User: The target is Candida YPL225W, with this sequence: MSQPPIDGENADNLEEIEMQFAVKAVQQAETYWSLLEKVPGSKLKLTKHDDQIFEQLLEDFPEFKEKSKAEVIDENEIKSPQGKTKWREFCEKFKDIEDYNFGTLLRLKASDEYGQDTTMFAVRIQFYAIEIARNKYGLNDWICKSEQSN

The starting minibinder is: SLGMSREEAVRLARIMAQILPEDIKREILKFLKRVDKGEVSDEELERFMYRMIRELVKFLKKKIRHFFGLN

Predicted complex (target, then binder):
Amino acid sequence: MSQPPIDGENADNLEEIEMQFAVKAVQQAETYWSLLEKVPGSKLKLTKHDDQIFEQLLEDFPEFKEKSKAEVIDENEIKSPQGKTKWREFCEKFKDIEDYNFGTLLRLKASDEYGQDTTMFAVRIQFYAIEIARNKYGLNDWICKSEQSN
Amino acid sequence: SLGMSREEAVRLARIMAQILPEDIKREILKFLKRVDKGEVSDEELERFMYRMIRELVKFLKKKIRHFFGLN
């Protein structure tokens, strides 16, 4: 189904919406990175529902019981027909979370910083599931500057 | 108007430089050096930020298309 833009006001409104969406995704990534720099990920809570999200992740995706599956994300698995279906069903279990439809930026590897080739787009709930697992497994602790020895 | 302070704009520009393509990254970093030197008015900063956010939209549209797949 097409969304025919009417030249003028509708085109301007769409561009502004797209700009707001893009800015919010990047600001969320910056905020999250800033938190990881200040607090070790293993001590960080991302939501009021972290344990519920993590338990559901392990039920729906048992492979995430392996630390390495949270450490390095296979984008091809997520984008496969089976992966899309499983992730959609997972996210729908949390559709009542206020911001579930927001776009977010997910690092493909827990050992990388955000970057052009190290970043994928993710739905907010998917981001929470993966980053909660990374944090519980200690995979993000290296980012925290206050953990540096003096 | 983007509705952000000068400080917020600079923070946004730094994270955009980190994730955007190399040519855009270089442009942002050059611009921020001018900001650090006090050579950039609020009006010039706002115009630059608007242009860079358009580049961000282009970049994220590519990521969004990949995410939703084309099935």

Expert: None of these binders has been made or tested, so every structure and binding effect here is a prediction.

User: What does the binder swap K61→R do?

Expert: It is expected to hurt. K61, on the binder's third helix, forms a salt bridge with target E18, and arginine keeps it. Elsewhere, binder L60, F67 and F68 pick up contacts, while binder Q18 stops packing against target Y114. These shifts don't clearly explain the loss, but keeping the charge is evidently not enough. K61 stays.

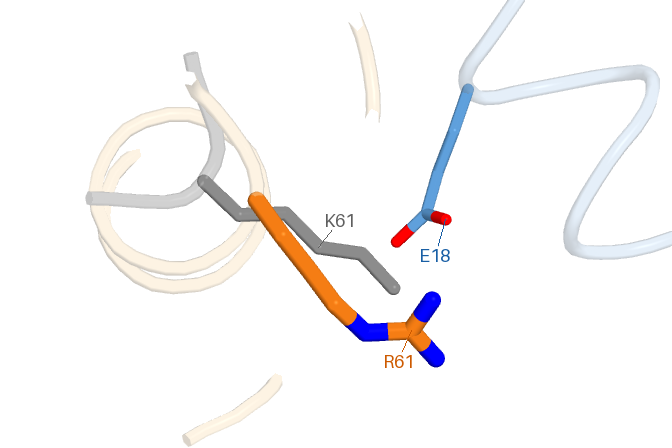
K61→R beside target E18, with the old side chain gray, the new one orange and target residues blue. Here and below, any dashes link polar atoms that lie close in one sampled model; some don't hold up in repeat predictions, and the text doesn't count them.

User: What about V57→F, on the same helix?

Expert: This is predicted to be deleterious. Valine rests against target E18 and M19, whereas the phenylalanine variant cannot be placed reliably on the target. The ring may be too bulky for a spot where the helices meet closely, so V57 is kept.

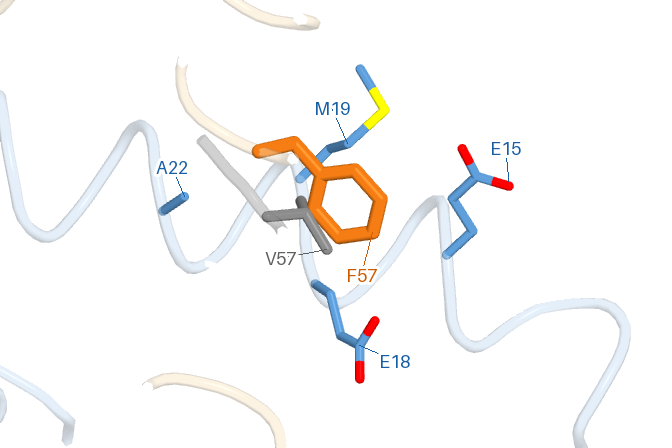
V57→F with target E15, E18, M19 and A22.

User: And E22→P together with L56→F?

Expert: The pair is expected to help. Binder position 22, in the second helix, only grazes target Q116 with either side chain. On the third helix, L56 lies against target A22 and V26, while F56 contacts V26 and reaches L105. The first helix adjusts too: binder R11 gains a salt bridge with target E30, and binder L12 trades target V23 for Q27, though binder I15 and Q18 lose some packing.

An aromatic ring plausibly suits this hydrophobic patch, but the swaps come together, so neither can take the credit alone. Both go into the best design so far.

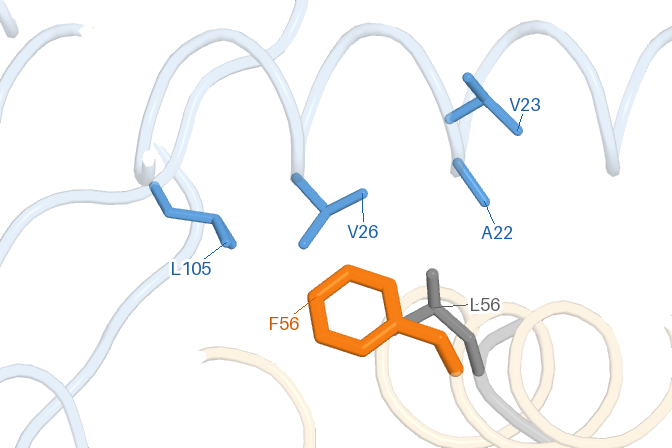
L56→F with target A22, V23, V26 and L105.

User: From that design, how does Q18→R fare?

Expert: The swap is expected to hurt. Q18, on the binder's first helix, hydrogen-bonds to target E113 and the backbone of Y114. Arginine makes a salt bridge with E113 but gives up the backbone bond, and binder H66 loses its packing against target K79. In this design, the charge pair apparently fails to repay those losses. Q18 remains.

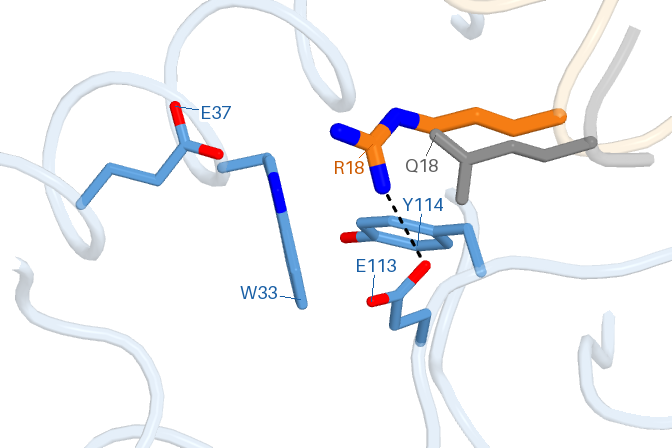
Q18→R with target W33, E37, E113 and Y114.

User: What happens with L20→Y and K63→H?

Expert: They are predicted to be strongly deleterious, and the variant has no dependable binding pose. Binder L20 sits in a loop and just brushes target Q116. Binder K63, on the third helix, hydrogen-bonds to the backbone of target Q116 and T119. Histidine may be too short to make those bonds, though the tyrosine could also be responsible. Neither is kept.

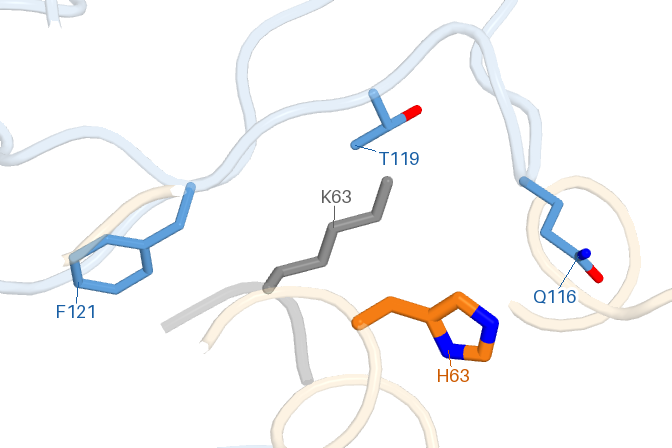
K63→H near target Q116, T119 and F121, with the variant laid onto the earlier design's pose.

User: How about I19→L with K63→F?

Expert: This pair is expected to hurt badly, leaving no trustworthy pose. I19, on the binder's first helix, packs against target Y114 and G115, and its backbone hydrogen-bonds to that of Q116. Leucine branches differently and may fit this loop less well, while phenylalanine cannot donate the side-chain hydrogen bonds of K63. Either could contribute, and both are dropped.

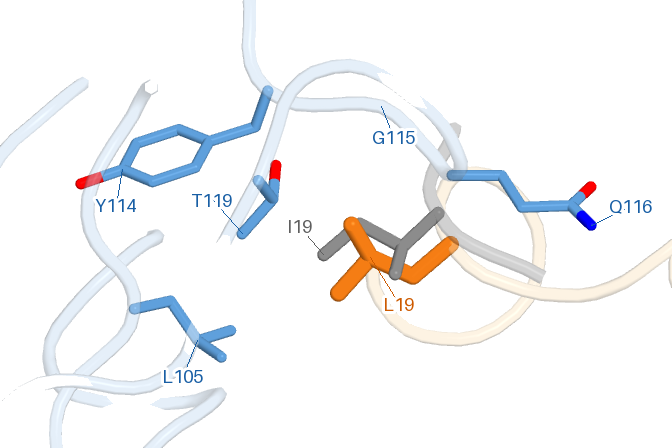
I19→L with target L105, Y114, G115, Q116 and T119.

User: And I19→D alone?

Expert: It is predicted to be highly deleterious, again without a reliable pose. Aspartate puts a short, charged side chain where isoleucine covers target Y114 and G115. Losing that hydrophobic fit and partly burying a charge would both be costly, which suggests that I19 is an anchor. It stays.

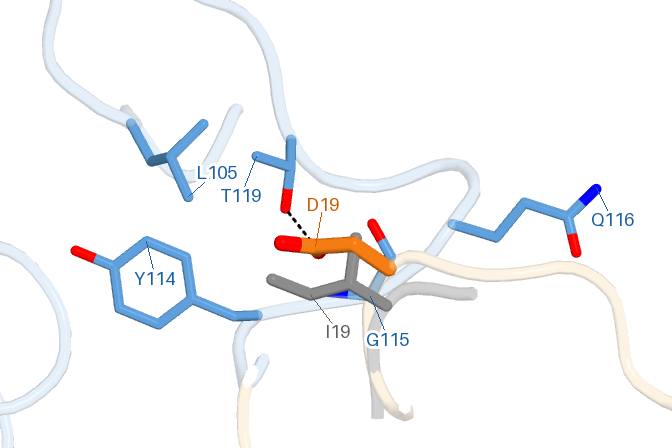
I19→D with target L105, Y114, G115, Q116 and T119.

User: What does F67→S do?

Expert: The predicted effect is neutral. F67, near the end of the binder's third helix, lies against target M120 and F121. Serine only skims target E75 and K79, and binder H66 stops packing on K79. Since removing the ring costs so little, its contacts probably contribute less than they appear to. With no gain, the design keeps F67.

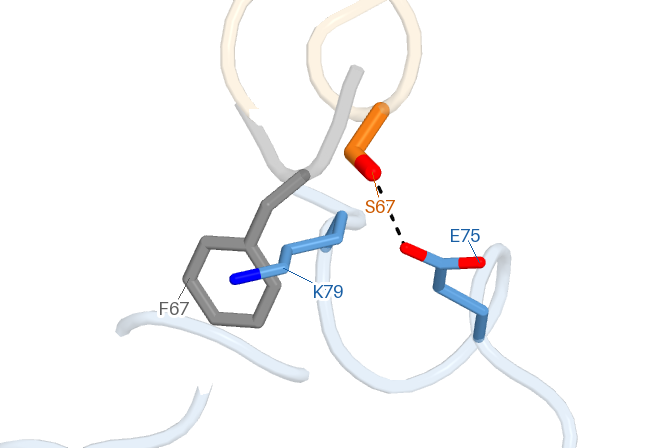
F67→S near target E75 and K79, with the old binder laid onto the new pose.

User: What if Q18→R is combined with L20→A?

Expert: Together they are expected to hurt a great deal, and no convincing pose emerges. Binder Q18 bonds to target E113 and Y114, while binder L20 hardly meets target Q116. Q18→R alone does less damage to this same design, so the alanine seems to add to it. Perhaps leucine supports the binder's own loop next to I19. Both swaps are discarded.

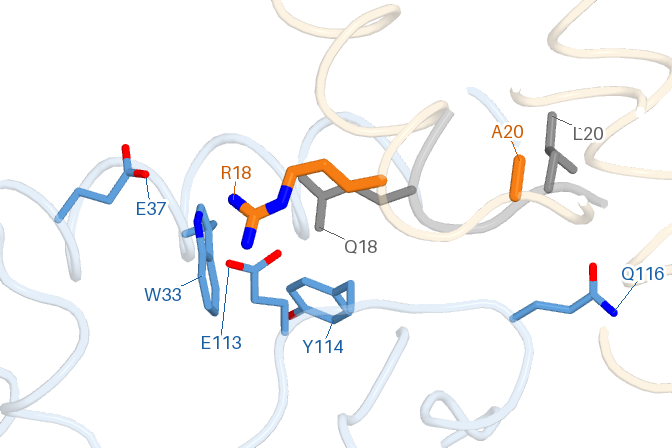
Q18→R and L20→A near target W33, E37, E113, Y114 and Q116, with the variant laid onto the earlier design's pose.

User: What about K61→E?

Expert: Reversing this charge is predicted to be deleterious. Lysine packs against target E18 and forms a salt bridge with it, whereas glutamate brings two negative charges close together. That repulsion likely outweighs a new contact between binder I64 and target F21. Lysine is retained, having done better than either arginine or glutamate.

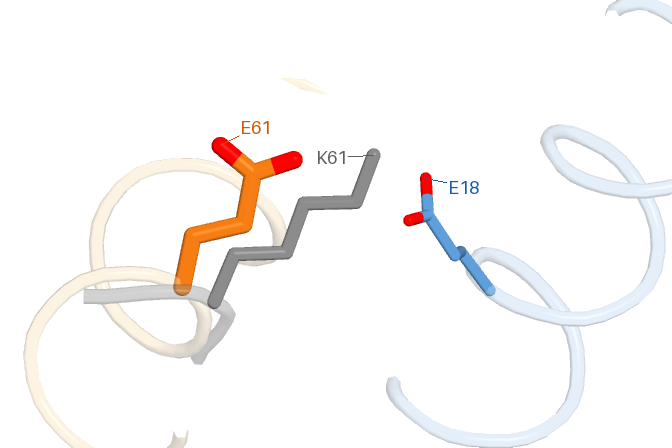
K61→E beside target E18.

User: How does I15→M turn out?

Expert: It is predicted to be beneficial. On the binder's first helix, I15 touches target A29, E30 and Y114. Methionine keeps these and adds V26, while binder Q18 regains packing against Y114. A longer, flexible side chain probably fills the space between the target's helix and loop more fully. M15 joins the best design so far.

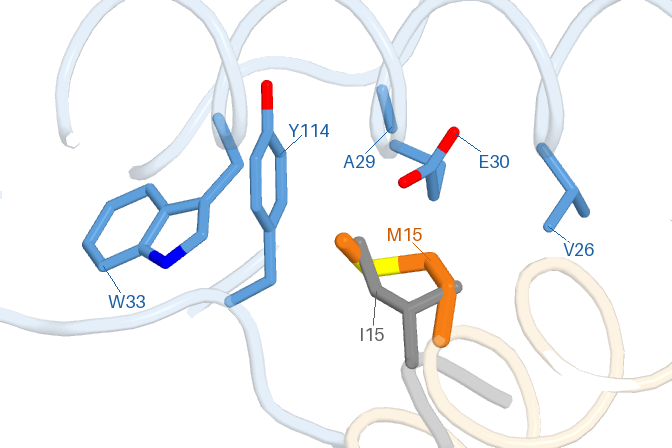
I15→M with target V26, A29, E30, W33 and Y114.

User: Next, what about M15→Y with I53→W?

Expert: These are expected to hurt severely, and the binder can no longer be positioned with confidence. M15 nestles among target V26, A29, E30 and Y114, and I53, on the binder's third helix, covers target M19 and V23. One or both of the large, rigid rings may crowd the interface, but this step cannot say which. Neither carries forward.

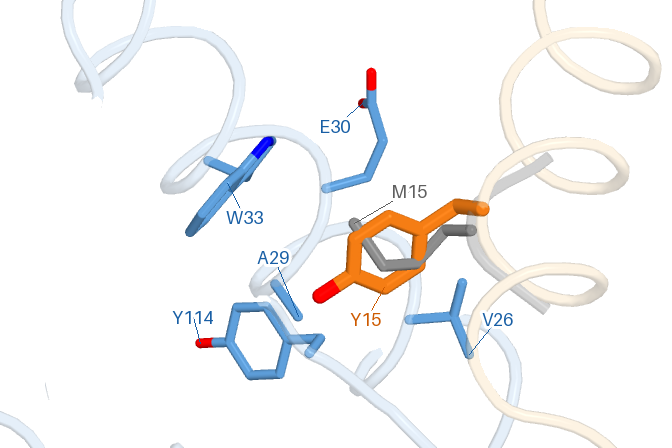
M15→Y with target V26, A29, E30, W33 and Y114.

User: And F67→H?

Expert: This is predicted to be neutral. Histidine keeps the contact with target F121 but lets go of M120. Together with the serine result, that suggests this end of the binder tolerates smaller, more polar side chains. F67 stays in place.

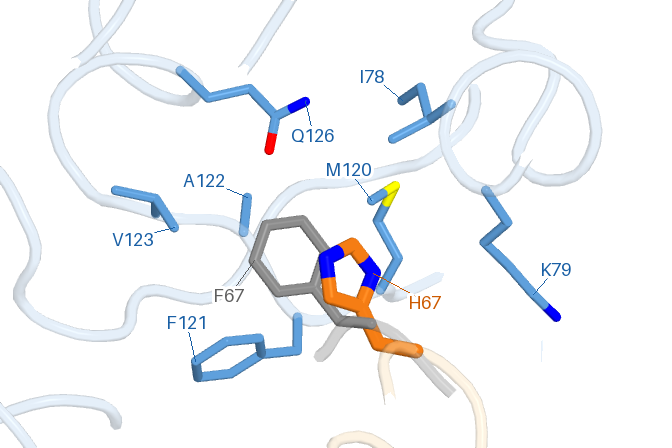
F67→H with target I78, K79, M120, F121, A122, V123 and Q126.

User: What does I53→F do on its own?

Expert: It is expected to help. Phenylalanine retains isoleucine's contacts with target M19 and V23 and extends to V26. On the first helix, binder E8 gains a hydrogen bond to target Q27, and binder L12 now meets target E30. The ring likely covers more of the hydrophobic face of the target's helix. The best design so far now includes F53.

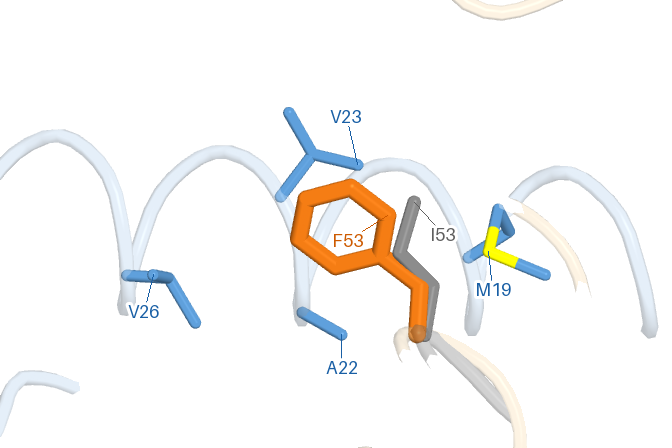
I53→F with target M19, A22, V23 and V26.

User: How do M4→L and Q18→R fare in that design?

Expert: The combination is predicted to be neutral. Binder position 4 lies in a loop at the fringe, grazing target V23 as methionine and Q27 as leucine. Arginine replaces the hydrogen bonds of binder Q18 with a salt bridge to target E113 and packing against W33 and Y114, while binder I19 loses touch with target G115. Gains and losses may cancel, and neither swap is adopted.

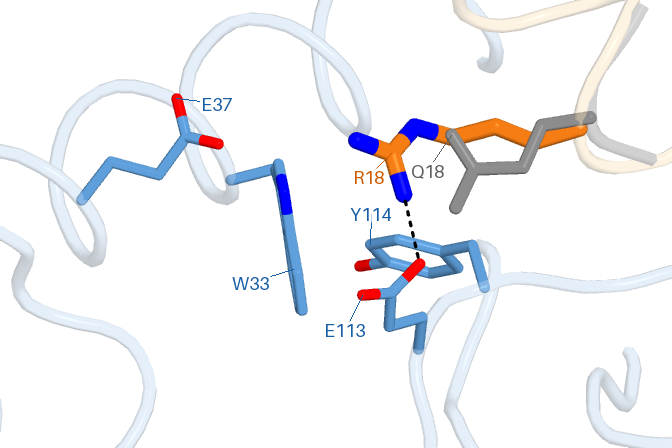
Q18→R with target W33, E37, E113 and Y114.

User: What about L20→F?

Expert: It is expected to hurt. Either side chain makes only glancing contact with target Q116, but neighboring binder I19 loses its packing on target G115 and its backbone bond to Q116. Binder L60 also leaves target F21, although binder F53 and F67 gain contacts. The effect therefore looks indirect, with the ring perhaps distorting the loop that positions I19. L20 stays.

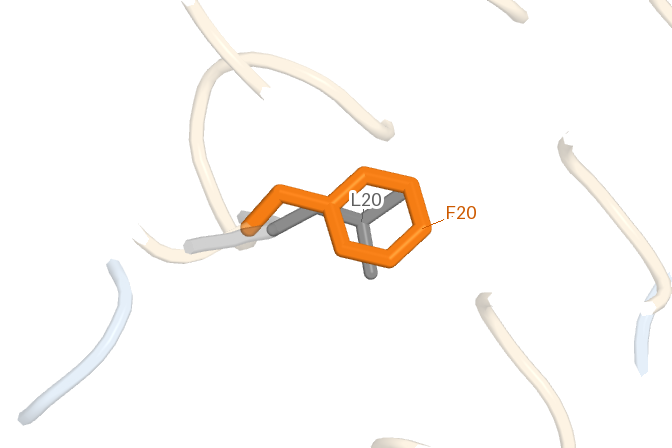
L20→F, with no target residue close enough to be drawn.

User: And Q18→R alone, in the best design so far?

Expert: Here it is predicted to be neutral. Arginine again gives up the bond to the backbone of target Y114 and pairs with E113, but it also packs against W33. That contact is absent when the same swap is made before M15 and F53 arrive, and it may explain why the penalty disappears. The result also suggests that M4→L matters little. Q18 is kept.

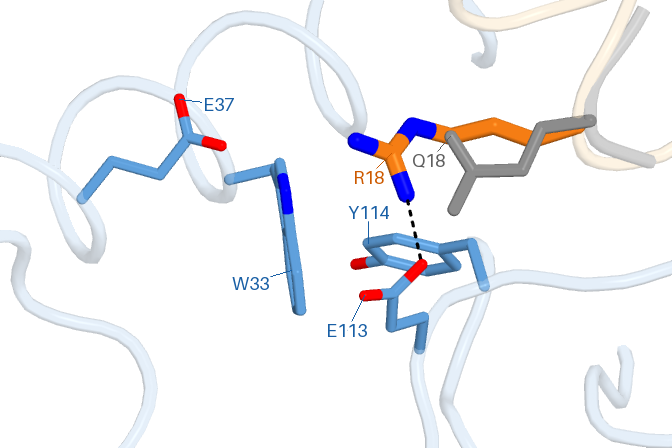
Q18→R with target W33, E37, E113 and Y114.

User: What does P22→S change?

Expert: The expected effect is neutral. Proline only brushes target Q116, and serine has no consistent contact with the target. Proline itself thus seems unnecessary, although this doesn't reveal whether removing the original glutamate matters. The design retains P22.

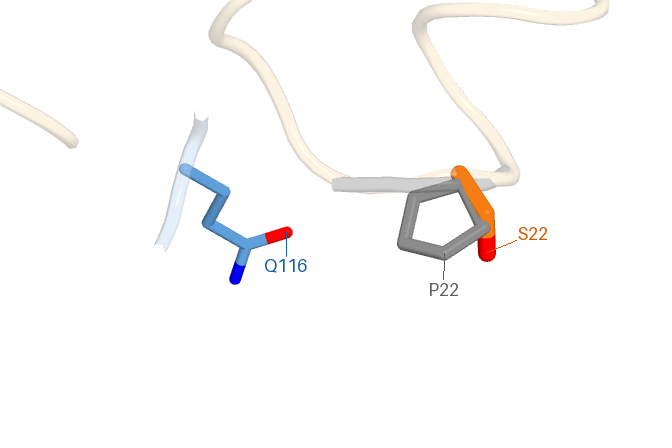
P22→S near target Q116.

User: How about F56→M?

Expert: This swap is predicted to be neutral. Phenylalanine contacts target V26 and L105, while methionine contacts A22 and V26. Binder L60 takes over the contact with L105, and binder I19 loses target G115. The patch apparently accepts a flexible hydrophobic side chain as well as a ring, perhaps because a neighbor can fill in. F56 remains.

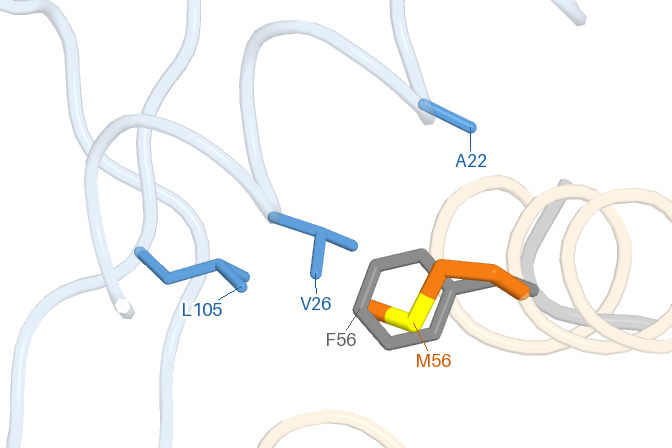
F56→M with target A22, V26 and L105.

User: Which design is best overall, and what does this target want from a binder?

Expert: The best carries I15→M, E22→P, I53→F and L56→F. It is predicted to bind far better than the start, with a confidently modelled interface. Its sequence is: SLGMSREEAVRLARMMAQILPPDIKREILKFLKRVDKGEVSDEELERFMYRMFREFVKFLKKKIRHFFGLN

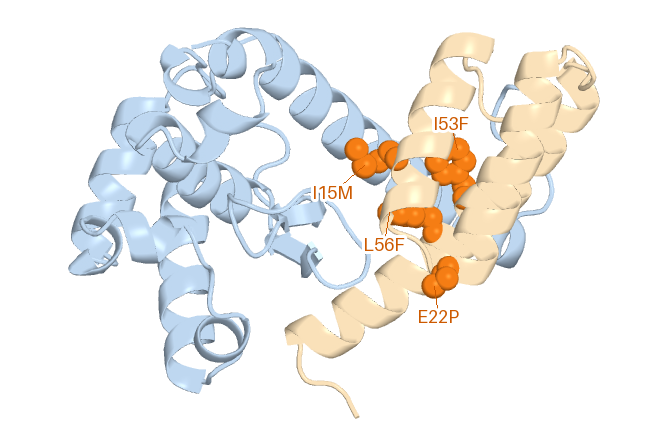
The final complex, with the target pale blue, the binder pale orange and the side chains that differ from the start as orange spheres.

The predictions favor broad hydrophobic coverage of the target helix bearing M19, V23 and V26. On the binder, that means flexible methionine at 15, phenylalanine at 53, and phenylalanine or methionine at 56, with L12 and L60 alongside. Position 57 does better with compact valine than with phenylalanine.

Against the target loop from E113 to Q116, they favor binder I19, supported by L20, with glutamine at 18 or, in the improved design, arginine. Binder K61 suits the charge of target E18, and binder R11 pairs with target E30. Binder K63, which bonds to the target's backbone at Q116 and T119, looks worth preserving, although it is only ever replaced alongside another swap.

Binder positions 22 and 67, and probably 4, appear tolerant. The changes to avoid, according to the predictions, are a negative charge at 19 or 61, arginine at 61, phenylalanine at 20 or 57, and tyrosine at 15 combined with tryptophan at 53.